The target is a bacterial KTSC domain-containing protein: MKEIESYKLGKVQVTISETEKENKLLVECFDGEYKSDFMVSKYEYENYRRLMNQRITRAFSGESDGD

The starting antibody Fv, with heavy (H:) and light (L:) chains each numbered sequentially: VH: QVQLVQSGAEVKKPGSSVKVSCKASGGRFATQALSWVRQAPGQGLEWMGGIHPLFETTNYAQKFQGRVTITADESTSTAYMELSSLRSEDTAVYYCARYKYDRTTGFILLGVWGQGTLVTVSS VL: AIRMTQSPSSVSASVGDRVTITCRASQGIGNALAWYQQKPGRAPKLLISTASRRQSGVPSRFSGGGSGRGFTLTISSLQLEDFATYYCQQSYDDYVTFGQGTKVEIK

The predicted pose of the binder on its target:
Amino acid sequence: MKEIESYKLGKVQVTISETEKENKLLVECFDGEYKSDFMVSKYEYENYRRLMNQRITRAFSGESDGD
Amino acid sequence: QVQLVQSGAEVKKPGSSVKVSCKASGGRFATQALSWVRQAPGQGLEWMGGIHPLFETTNYAQKFQGRVTITADESTSTAYMELSSLRSEDTAVYYCARYKYDRTTGFILLGVWGQGTLVTVSS
Amino acid sequence: AIRMTQSPSSVSASVGDRVTITCRASQGIGNALAWYQQKPGRAPKLLISTASRRQSGVPSRFSGGGSGRGFTLTISSLQLEDFATYYCQQSYDDYVTFGQGTKVEIK
């Protein structure tokens, strides 16, 4: 199973997937214009989900670069 | 399309430090992980470290641990790499590169590169 | 740390030649290997990820293969724009490691 979960944080679509790196999950974010991805441990996903989502929300709420 | 523009060439004396900047445009800086790679004249590529947006943590290659500091300034969309205690063998072109994870493997790919910054260390 | 060893260090070839470059890892890395092309005075360009997946805009004469510890990059019919230095790269162990490079030059 590659995709574990998919949800929205406002405009941001978040997708969480298993990869070949054991113990790590890939988090992919897209708001219709900008993309980001990063790895989290399964421990962080299970225990620090709220902090992760806060950081995603902050990262996508600012102005675009070069403005 | 993200673009990375680096600061200009520098000439430094042994024992000093250098701080190279990398300005990102065409994306959201807070969503971008950045990496620094150097290349001595006529030599191969050498990864120095990177900075990751979640929790920020930096990850440095063991060779540079203690001498390199990678930072980011969100207000200017600029990352910095500072290398201290310079020696002549630190003469190289220093690249910043945006990294992302390969969807299949979860491993780092360096898909967008800055133009490079030549740092010359000479007495 | 995982070491990446490329061979040969250089190869002299003519337009139309088939060129094969090898990369070996000091431990198994599955298919977690990338290939980069670098021309003089320019930044590297990502060509291939996942050992064999060509990036957008990369000509089909470039192909990658292998898994585990042994990997190849093949240029099936060398063109003028293909004279460059090629690097393999892994990040299986949370560090990024490049091979030492293979220079492909005009005979």
């Amino acid at each position: 199973m590659k995709e574990i979960e998919s949800y929205k944080l406002g405009k941001v679509q978040v997708t969480i997937s298993e990869t070949e790196k054991e113990n790590k999950l890939l988090v992919e974010c897209f708001d219709g214009e900008y993309k980001s991805d990063f790895m989290v441990s399964k421990y962080e996903y299970e225990n620090y989900r709220r902090l992760m989502n806060q950081r995603i929300t902050r990262a996508f709420s600012g102005e675009s670069d070069g403005d | 399309q993200v673009q990375l523009v680096q600061s200009g060439a520098e000439v430094k004396k042994p024992g000093s430090s250098v701080k190279v900047s990398c300005k990102a445009s065409g994306g959201r800086f807070a969503t971008q992980a950045l990496s620094w790679v150097r290349q001595a004249p006529g030599q191969g590529l050498e990864w120095m470290g990177g900075i990751h947006p979640l929790f920020e943590t930096t990850n440095y290659a063991q060779k540079f641990q203690g001498r390199v500091t990678i930072t980011a300034d969100e207000s200017t969309s600029t990352a910095y790499m500072e290398l201290s205690s310079l020696r002549s063998e630190d003469t190289a072109v220093y690249y910043c590169a945006r990294y992302k994870y390969d969807r299949t493997t979860g491993f780092i790919l360096l898909g967008v590169w800055g133009q490079g910054t030549l740092v010359t260390v000479s007495s | 740390a995982i070491r990446m060893t490329q061979s040969p260090s250089s190869v002299s070839a003519s337009v139309g030649d088939r060129v094969t470059i090898t990369c070996r890892a000091s431990q198994g890395i599955g298919n977690a290997l990338a290939w980069y092309q670098q021309k003089p005075g320019r930044a590297p360009k990502l060509l291939i990820s996942t050992a064999s997946r060509r990036q957008s805009g990369v000509p089909s004469r470039f192909s990658g293969g292998g898994s585990g510890r042994g990997f190849t990059l093949t240029i099936s019919s060398l063109q003028l724009e293909d004279f460059a230095t090629y690097y393999c790269q892994q990040s299986y162990d949370d560090y990024v490691t490049f091979g030492q490079g293979t220079k492909v030059e005009i005979k």

All structures and changes in binding described here are computed predictions, not measurements.

## Step 1: Three aromatic residues

The swaps H:His52Leu in CDR-H2, H:Phe107His in CDR-H3 and L:Tyr92Ser in CDR-L3 send computed binding sharply up, and the variant becomes the current lead. Leucine rests against target Phe38 as histidine did, and may be a better nonpolar partner for that ring. H:His107 gives up the packing on target Lys21, which position L:92 only grazes before and after.

CDR-H1 also adjusts: H:Arg28 trades a hydrogen bond to the target's Phe60 backbone for a salt bridge with Asp31, and H:Thr31 reaches Phe38 (unprefixed residues are always the target's). No single swap can be credited.

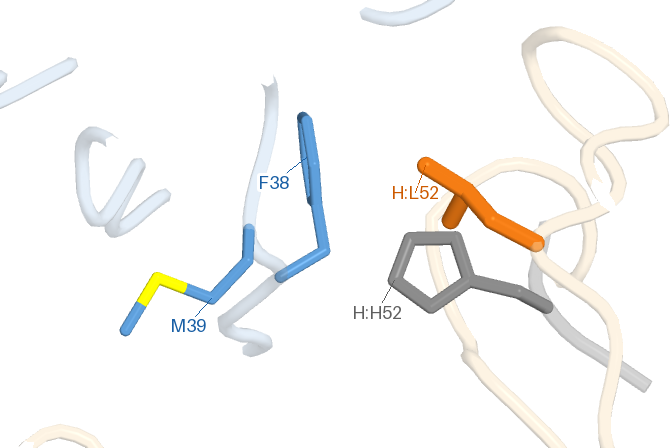
H:His52Leu beside Phe38 and Met39, with the old side chain gray, the new one orange and target residues blue. Throughout, dashed lines are the polar contacts of just the one model drawn; the text goes by what most predictions agree on, which may be fewer bonds.

## Step 2: Neighbors in CDR-H3

With H:Arg103Thr and H:Thr104Tyr, the design ranks lower than the current lead. The arginine lies along Met1, Leu26 and Glu28, pairing with the glutamate's charge; threonine reaches only Leu26. H:Tyr104 keeps the backbone hydrogen bond to Glu20 but shifts its packing to Met1. The lost salt bridge is a plausible cost.

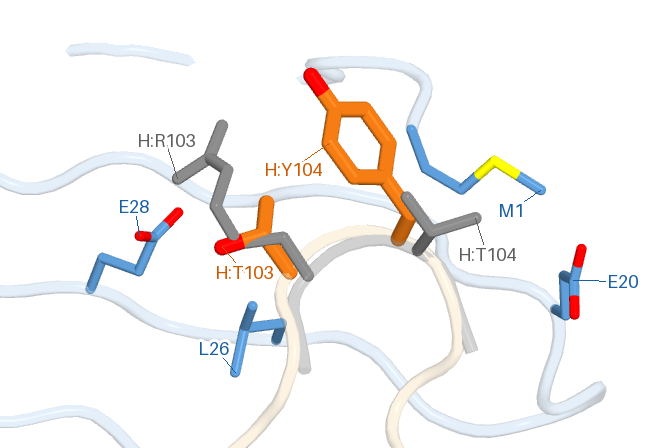
H:Arg103Thr and H:Thr104Tyr with target Met1, Glu20, Leu26 and Glu28.

## Step 3: The CDR-H2 proline

The H:Pro53Ala variant is predicted to bind much more weakly. Proline merely brushes Arg55 and alanine has no lasting contact, so contacts do not explain so large a drop. Proline's restricted backbone may help hold the neighboring leucines in place.

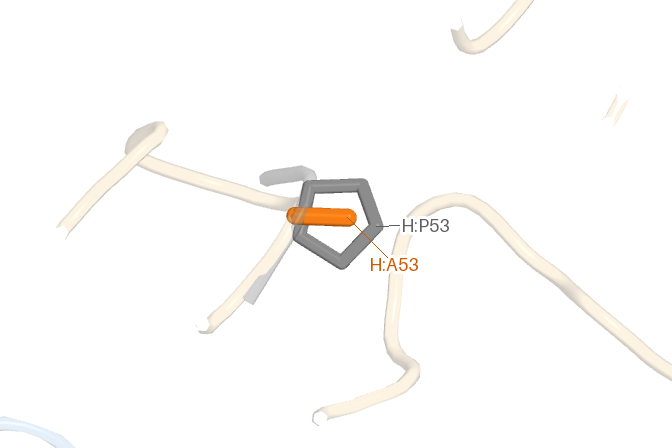
H:Pro53Ala, with no target residue near enough to be drawn.

## Step 4: Further along CDR-H2

Combining H:Leu54Arg with H:Thr57Pro takes computed binding far down. The leucine sits between strand residue Phe38 and helical Met52 and Arg55, its backbone hydrogen-bonded to Arg55. Arginine turns instead toward Ala59, Glu63 and Asp65, proline loses a faint touch on Glu44, and the pose shifts. A positive charge probably suits this nonpolar site beside Arg55 poorly, although the proline could also distort the loop.

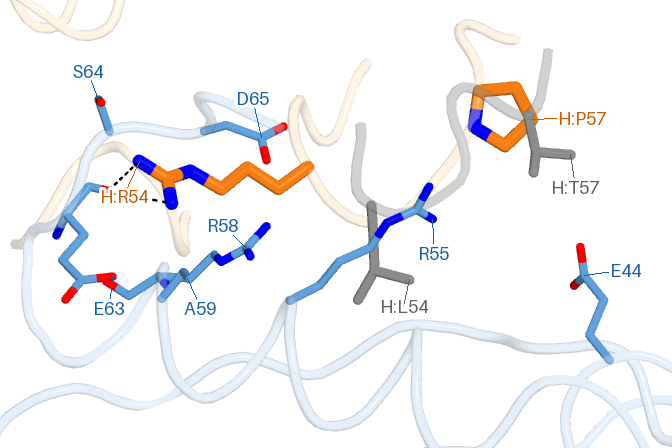
H:Leu54Arg and H:Thr57Pro with target Glu44, Arg55, Ala59, Glu63 and Asp65.

## Step 5: A pair in CDR-H1

H:Arg28Glu and H:Thr31Ile together rank far lower. Glutamate cannot replace arginine's salt bridge to Asp31 and may be repelled there; of the packing against Tyr34, Ala59 and Phe60, it retains only Phe60. Isoleucine meets Phe38 and Ala59 but lacks the hydroxyl for threonine's hydrogen bond to Ser36. Either swap could be responsible.

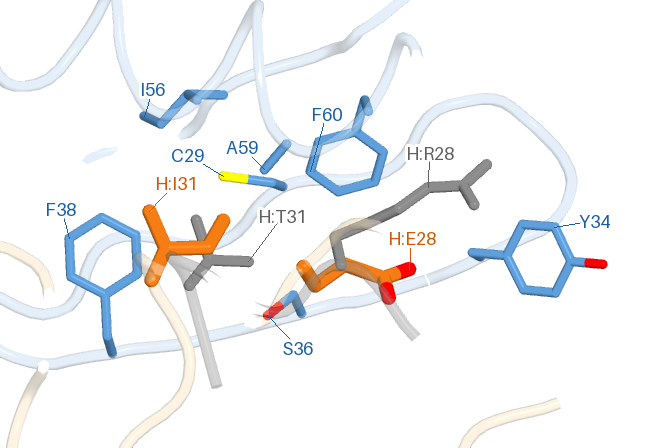
H:Arg28Glu and H:Thr31Ile among target Tyr34, Ser36, Phe38, Ala59 and Phe60.

## Step 6: Across CDR-H2 and CDR-H3

After H:Leu52Asn, H:Tyr99Arg and H:Thr104Tyr, computed binding goes down steeply. H:Arg99 gains a salt bridge and a hydrogen bond with Asp37, which the tyrosine hardly reached. However, polar H:Asn52 nearly lets go of Phe38, and H:Tyr104 loses the backbone bond to Glu20. The new charge pair apparently cannot offset the other changes.

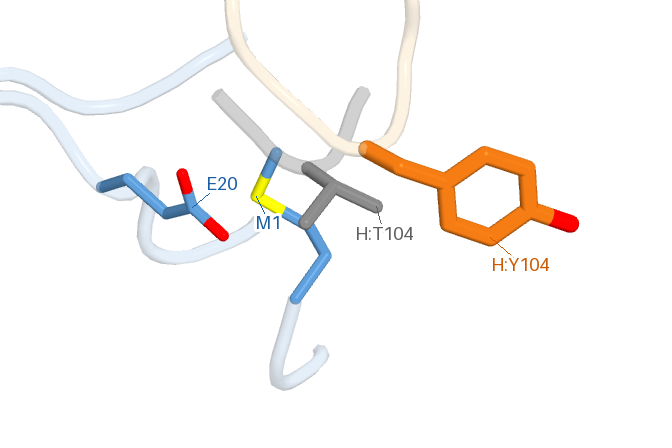
H:Thr104Tyr near target Met1 and Glu20.

## Step 7: Charge in CDR-L3

L:Asp94Lys alone gives a design predicted to bind far more weakly. Aspartate forms salt bridges with Lys21 and Lys24, whereas lysine finds no stable partner. This isolated charge reversal suggests that the target's lysine patch favors a negative charge opposite it.

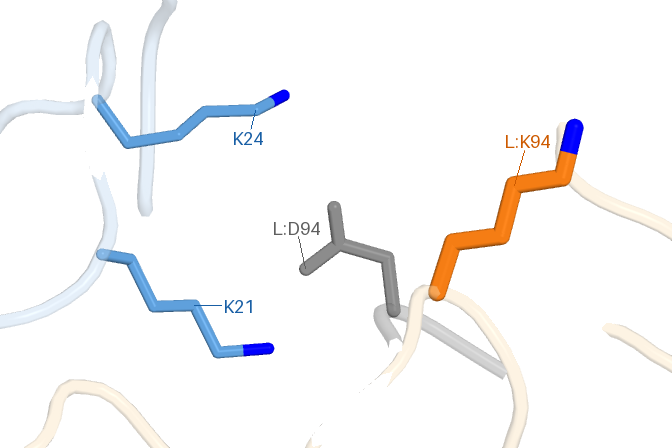
L:Asp94Lys with target Lys21 and Lys24.

## Step 8: Arginine in both third loops

The design carrying H:Tyr101Arg and L:Ser91Arg ranks much lower. In the current lead, H:Tyr101 covers strand residues Leu26, Asp37, Phe38 and Met39 and hydrogen-bonds to Asp37 through its backbone, while the L:Ser91 backbone bonds to Lys21. The variant cannot be placed reliably on the target, so its contacts are unknown. Removing the ring and adding positive charge near Lys21 are both possible causes.

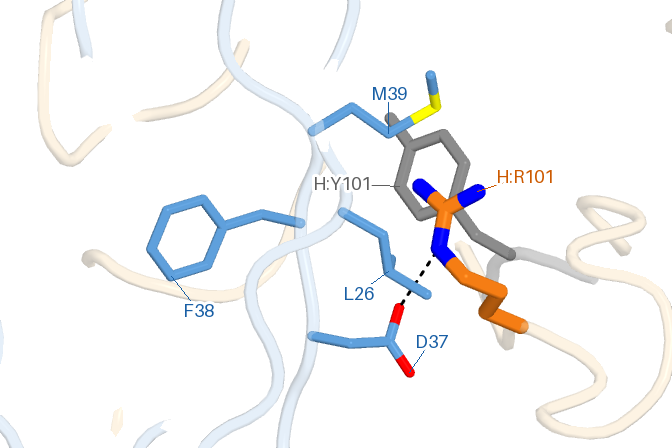
H:Tyr101Arg with target Leu26, Asp37, Phe38 and Met39.

## Step 9: Tyrosine at H:28

H:Arg28Tyr leaves computed binding about the same, and the current lead stands. Tyrosine replaces the Asp31 salt bridge with hydrogen bonds to Lys11 and Asp31, and lies against Asp31, Tyr34, Phe60 and Ser64. A positive charge therefore seems unnecessary at this position.

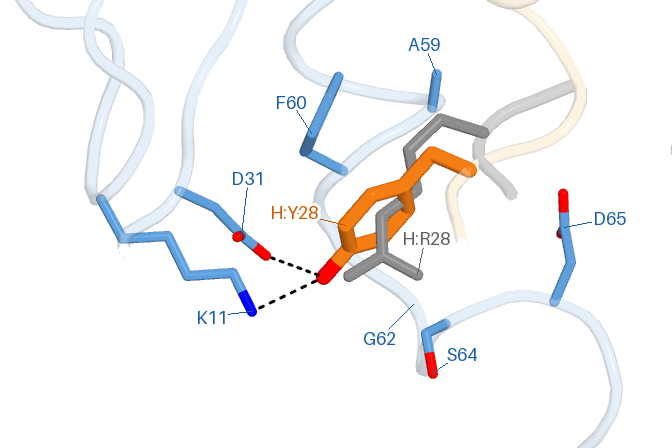
H:Arg28Tyr with target Lys11, Asp31, Phe60 and Ser64.

## Step 10: Positions H:52 and L:94

Pairing H:Leu52Tyr with L:Asp94Glu drives computed binding far down. No dependable binding arrangement emerges to show what becomes of the Phe38 contact or the bridges to Lys21 and Lys24. Both side chains grow, and glutamate preserves the charge, but this step cannot separate their effects.

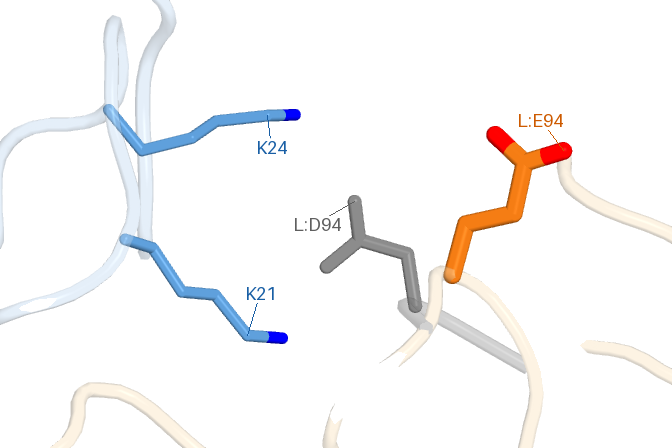
L:Asp94Glu with target Lys21 and Lys24.

## Step 11: Asparagine at H:101

With only H:Tyr101Asn, the antibody is predicted to bind much more weakly, and its placement on the target becomes uncertain. A small polar amide presumably cannot cover the surface from Leu26 to Met39 as the ring does. Unlike step 8, this swap isolates the tyrosine's importance.

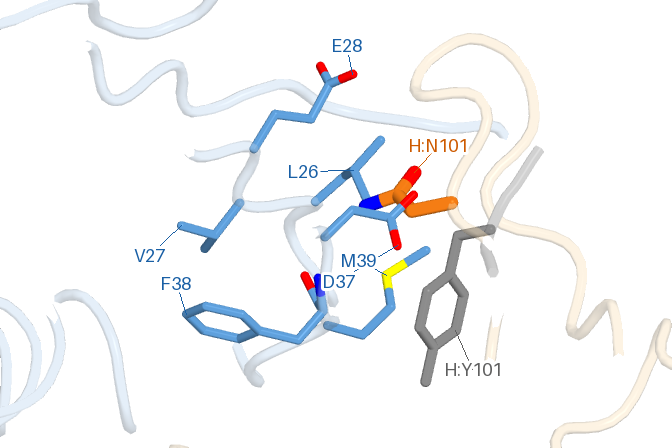
H:Tyr101Asn laid onto the earlier design's pose, beside target Leu26, Asp37, Phe38 and Met39.

## Step 12: Positions H:28 and H:106

H:Arg28Asn and H:Gly106Val rank far lower as a pair. Asparagine loses the salt bridge but stays against Tyr34, Ala59 and Phe60. In CDR-H3, valine presses on Thr19, Lys21 and Met39, which glycine only skimmed. Meanwhile H:Tyr101 loses Leu26 and its backbone bond to Asp37, and H:Thr104 its bond to Glu20. The added bulk may lever the loop out of position, though the asparagine could contribute.

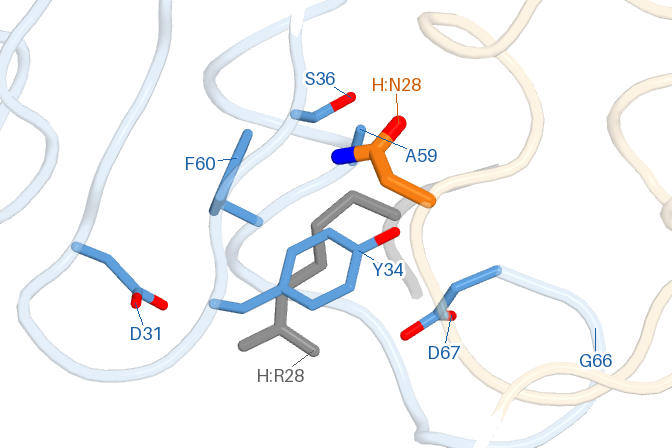
H:Arg28Asn with target Asp31, Tyr34, Ser36, Ala59 and Phe60.

## Step 13: The CDR-H3 tyrosines

Computed binding goes sharply down with H:Tyr99Lys and H:Tyr101Leu, and the modelled complex is too uncertain to assign contacts. H:Tyr99 scarcely meets Asp37, so suspicion falls mainly on the loss of H:Tyr101, consistent with step 11. Nonpolar character alone may not replace a broad, flat ring.

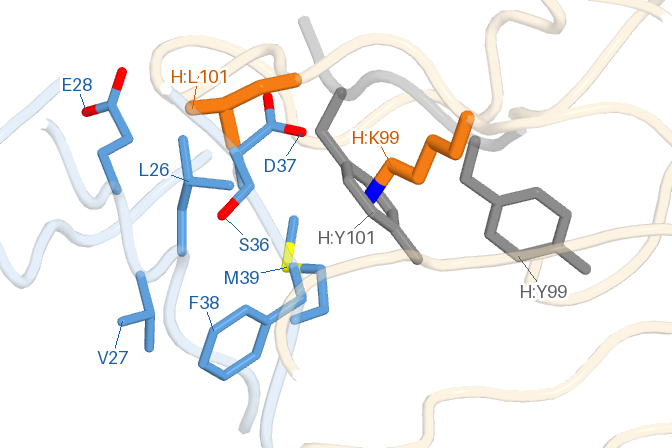
H:Tyr101Leu and H:Tyr99Lys laid onto the earlier design's pose, near target Leu26, Asp37, Phe38 and Met39.

## Step 14: Isoleucine at H:28

The H:Arg28Ile variant is predicted to bind more tightly and becomes the current lead. Isoleucine keeps the contacts with loop residue Tyr34 and helical Ala59 and Phe60, while the Asp31 salt bridge and some CDR-H2 packing disappear. A compact hydrophobic side chain may fit this patch at less cost than flexible, charged arginine or the larger tyrosine, since exposed polar interactions must compete with water.

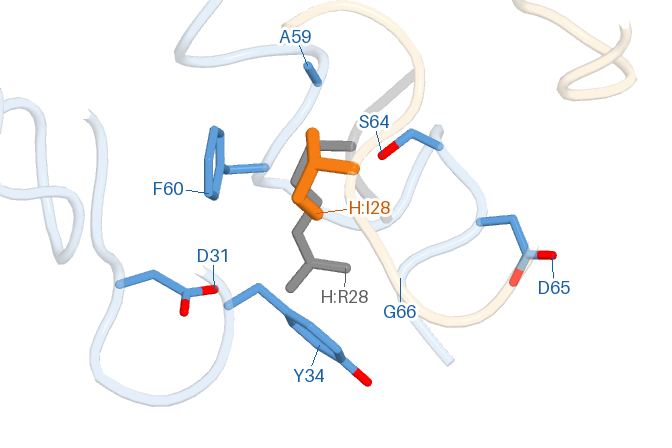
H:Arg28Ile with target Asp31, Tyr34, Ala59 and Phe60.

## Step 15: Positions H:27 and H:100

With H:Gly27Phe in CDR-H1 and H:Lys100Arg in CDR-H3, computed binding goes up, and both swaps join the current lead. Neither makes much direct contact: phenylalanine grazes Asp67 as well as Tyr34, and arginine, like lysine, only brushes Asp37. However, H:Gln32 gains hydrogen bonds to the backbone and side chain of Asp37. The benefit may be indirect, through loop positioning, and cannot be assigned to either swap.

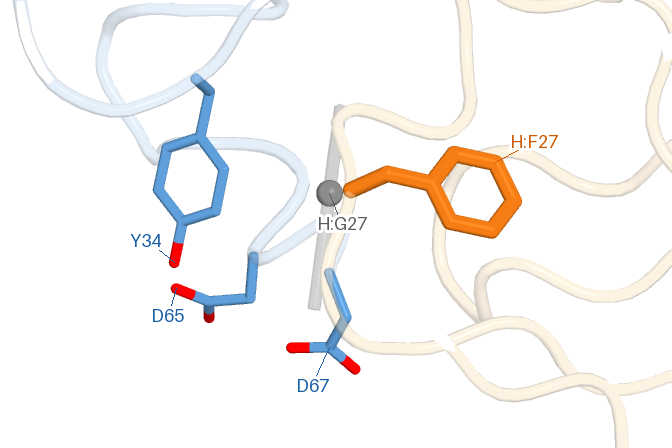
H:Gly27Phe near target Tyr34, Asp65 and Asp67.

## Step 16: Tyrosine at H:52

On its own, H:Leu52Tyr ranks far lower than the current lead. Leucine's contact with Phe38 vanishes and tyrosine settles on nothing in its place; new packing by H:Pro53 and H:Phe55 does not compensate. The ring is probably too large for a site that accepts histidine or leucine. This swap could also account for step 10, leaving L:Asp94Glu unresolved.

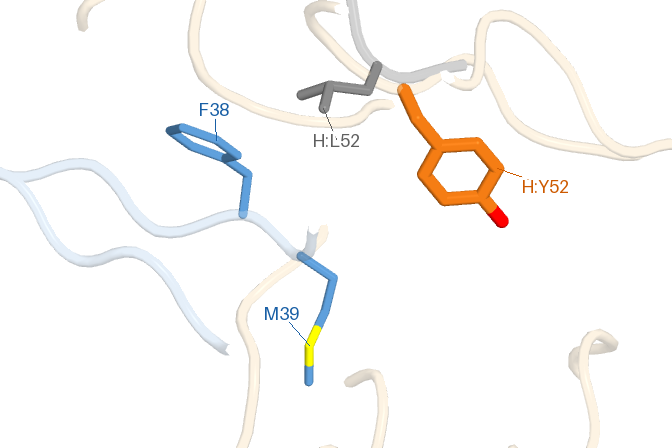
H:Leu52Tyr beside target Phe38 and Met39.

## Step 17: Redistributing positive charge

H:Gln32Lys, the reversion H:Arg100Lys and H:Arg103Leu yield a design predicted to bind much more weakly. H:Lys32 exchanges glutamine's hydrogen bonds to Asp37 for a salt bridge, while position H:100 remains marginal. H:Leu103 still touches Glu28 but loses the charge pairing, along with Met1 and Leu26, and H:Thr104 no longer bonds to Glu20. As in step 2, losing H:Arg103 is a likely contributor, though it is not isolated.

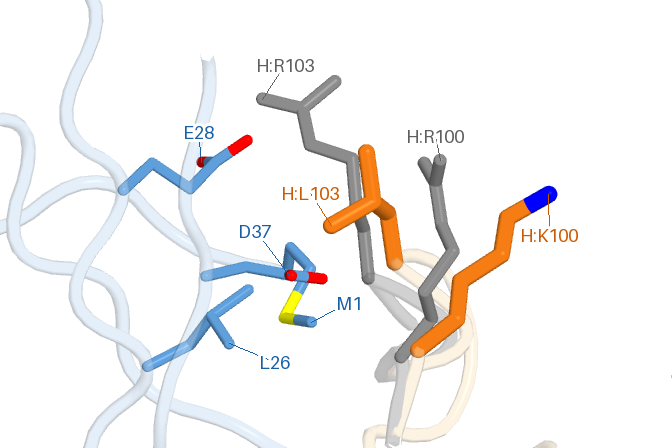
H:Arg103Leu and H:Arg100Lys with target Met1, Leu26, Glu28 and Asp37.

## What the predictions favor

The best design comes from step 15 and ranks far higher than the start. It carries H:Gly27Phe, H:Arg28Ile, H:His52Leu, H:Lys100Arg, H:Phe107His and L:Tyr92Ser.

Its sequence: VH: QVQLVQSGAEVKKPGSSVKVSCKASGFIFATQALSWVRQAPGQGLEWMGGILPLFETTNYAQKFQGRVTITADESTSTAYMELSSLRSEDTAVYYCARYRYDRTTGHILLGVWGQGTLVTVSS VL: AIRMTQSPSSVSASVGDRVTITCRASQGIGNALAWYQQKPGRAPKLLISTASRRQSGVPSRFSGGGSGRGFTLTISSLQLEDFATYYCQQSSDDYVTFGQGTKVEIK

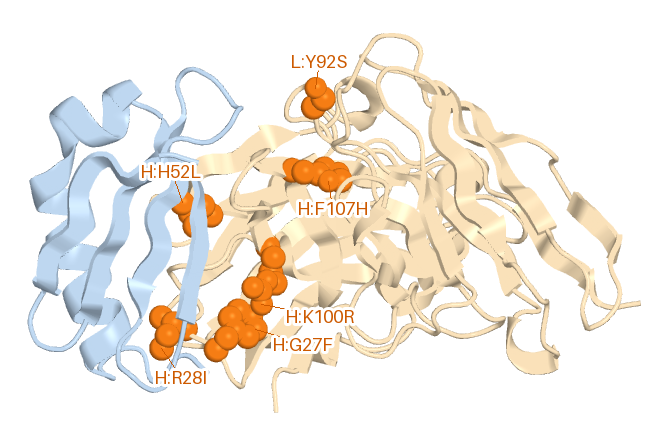
The whole final complex, with the target pale blue, the binder pale orange and side chains that differ from the start as orange spheres.

The predictions favor a largely nonpolar center around target Phe38: tyrosine at H:101 across the strands, and leucine at H:52 and H:54, with proline between them. Isoleucine at H:28 suits the Tyr34, Ala59 and Phe60 patch better than arginine. Around these, they favor aspartate at L:94 facing Lys21 and Lys24, arginine at H:103 facing Glu28, and hydrogen bonds from H:Thr31 to Ser36, H:Gln32 to Asp37, and the CDR-H3 backbone to Asp37 and Glu20. The evidence is firmest for H:28, H:52, H:53, H:101 and L:94, each changed alone.

They disfavor replacing H:Tyr101 or H:Pro53, enlarging H:52 to tyrosine and reversing the charge at L:94; combined swaps also caution against arginine at H:54 and bulk at H:106. New salt bridges to Asp37 do not rescue computed binding when established packing and backbone hydrogen bonds are lost alongside them.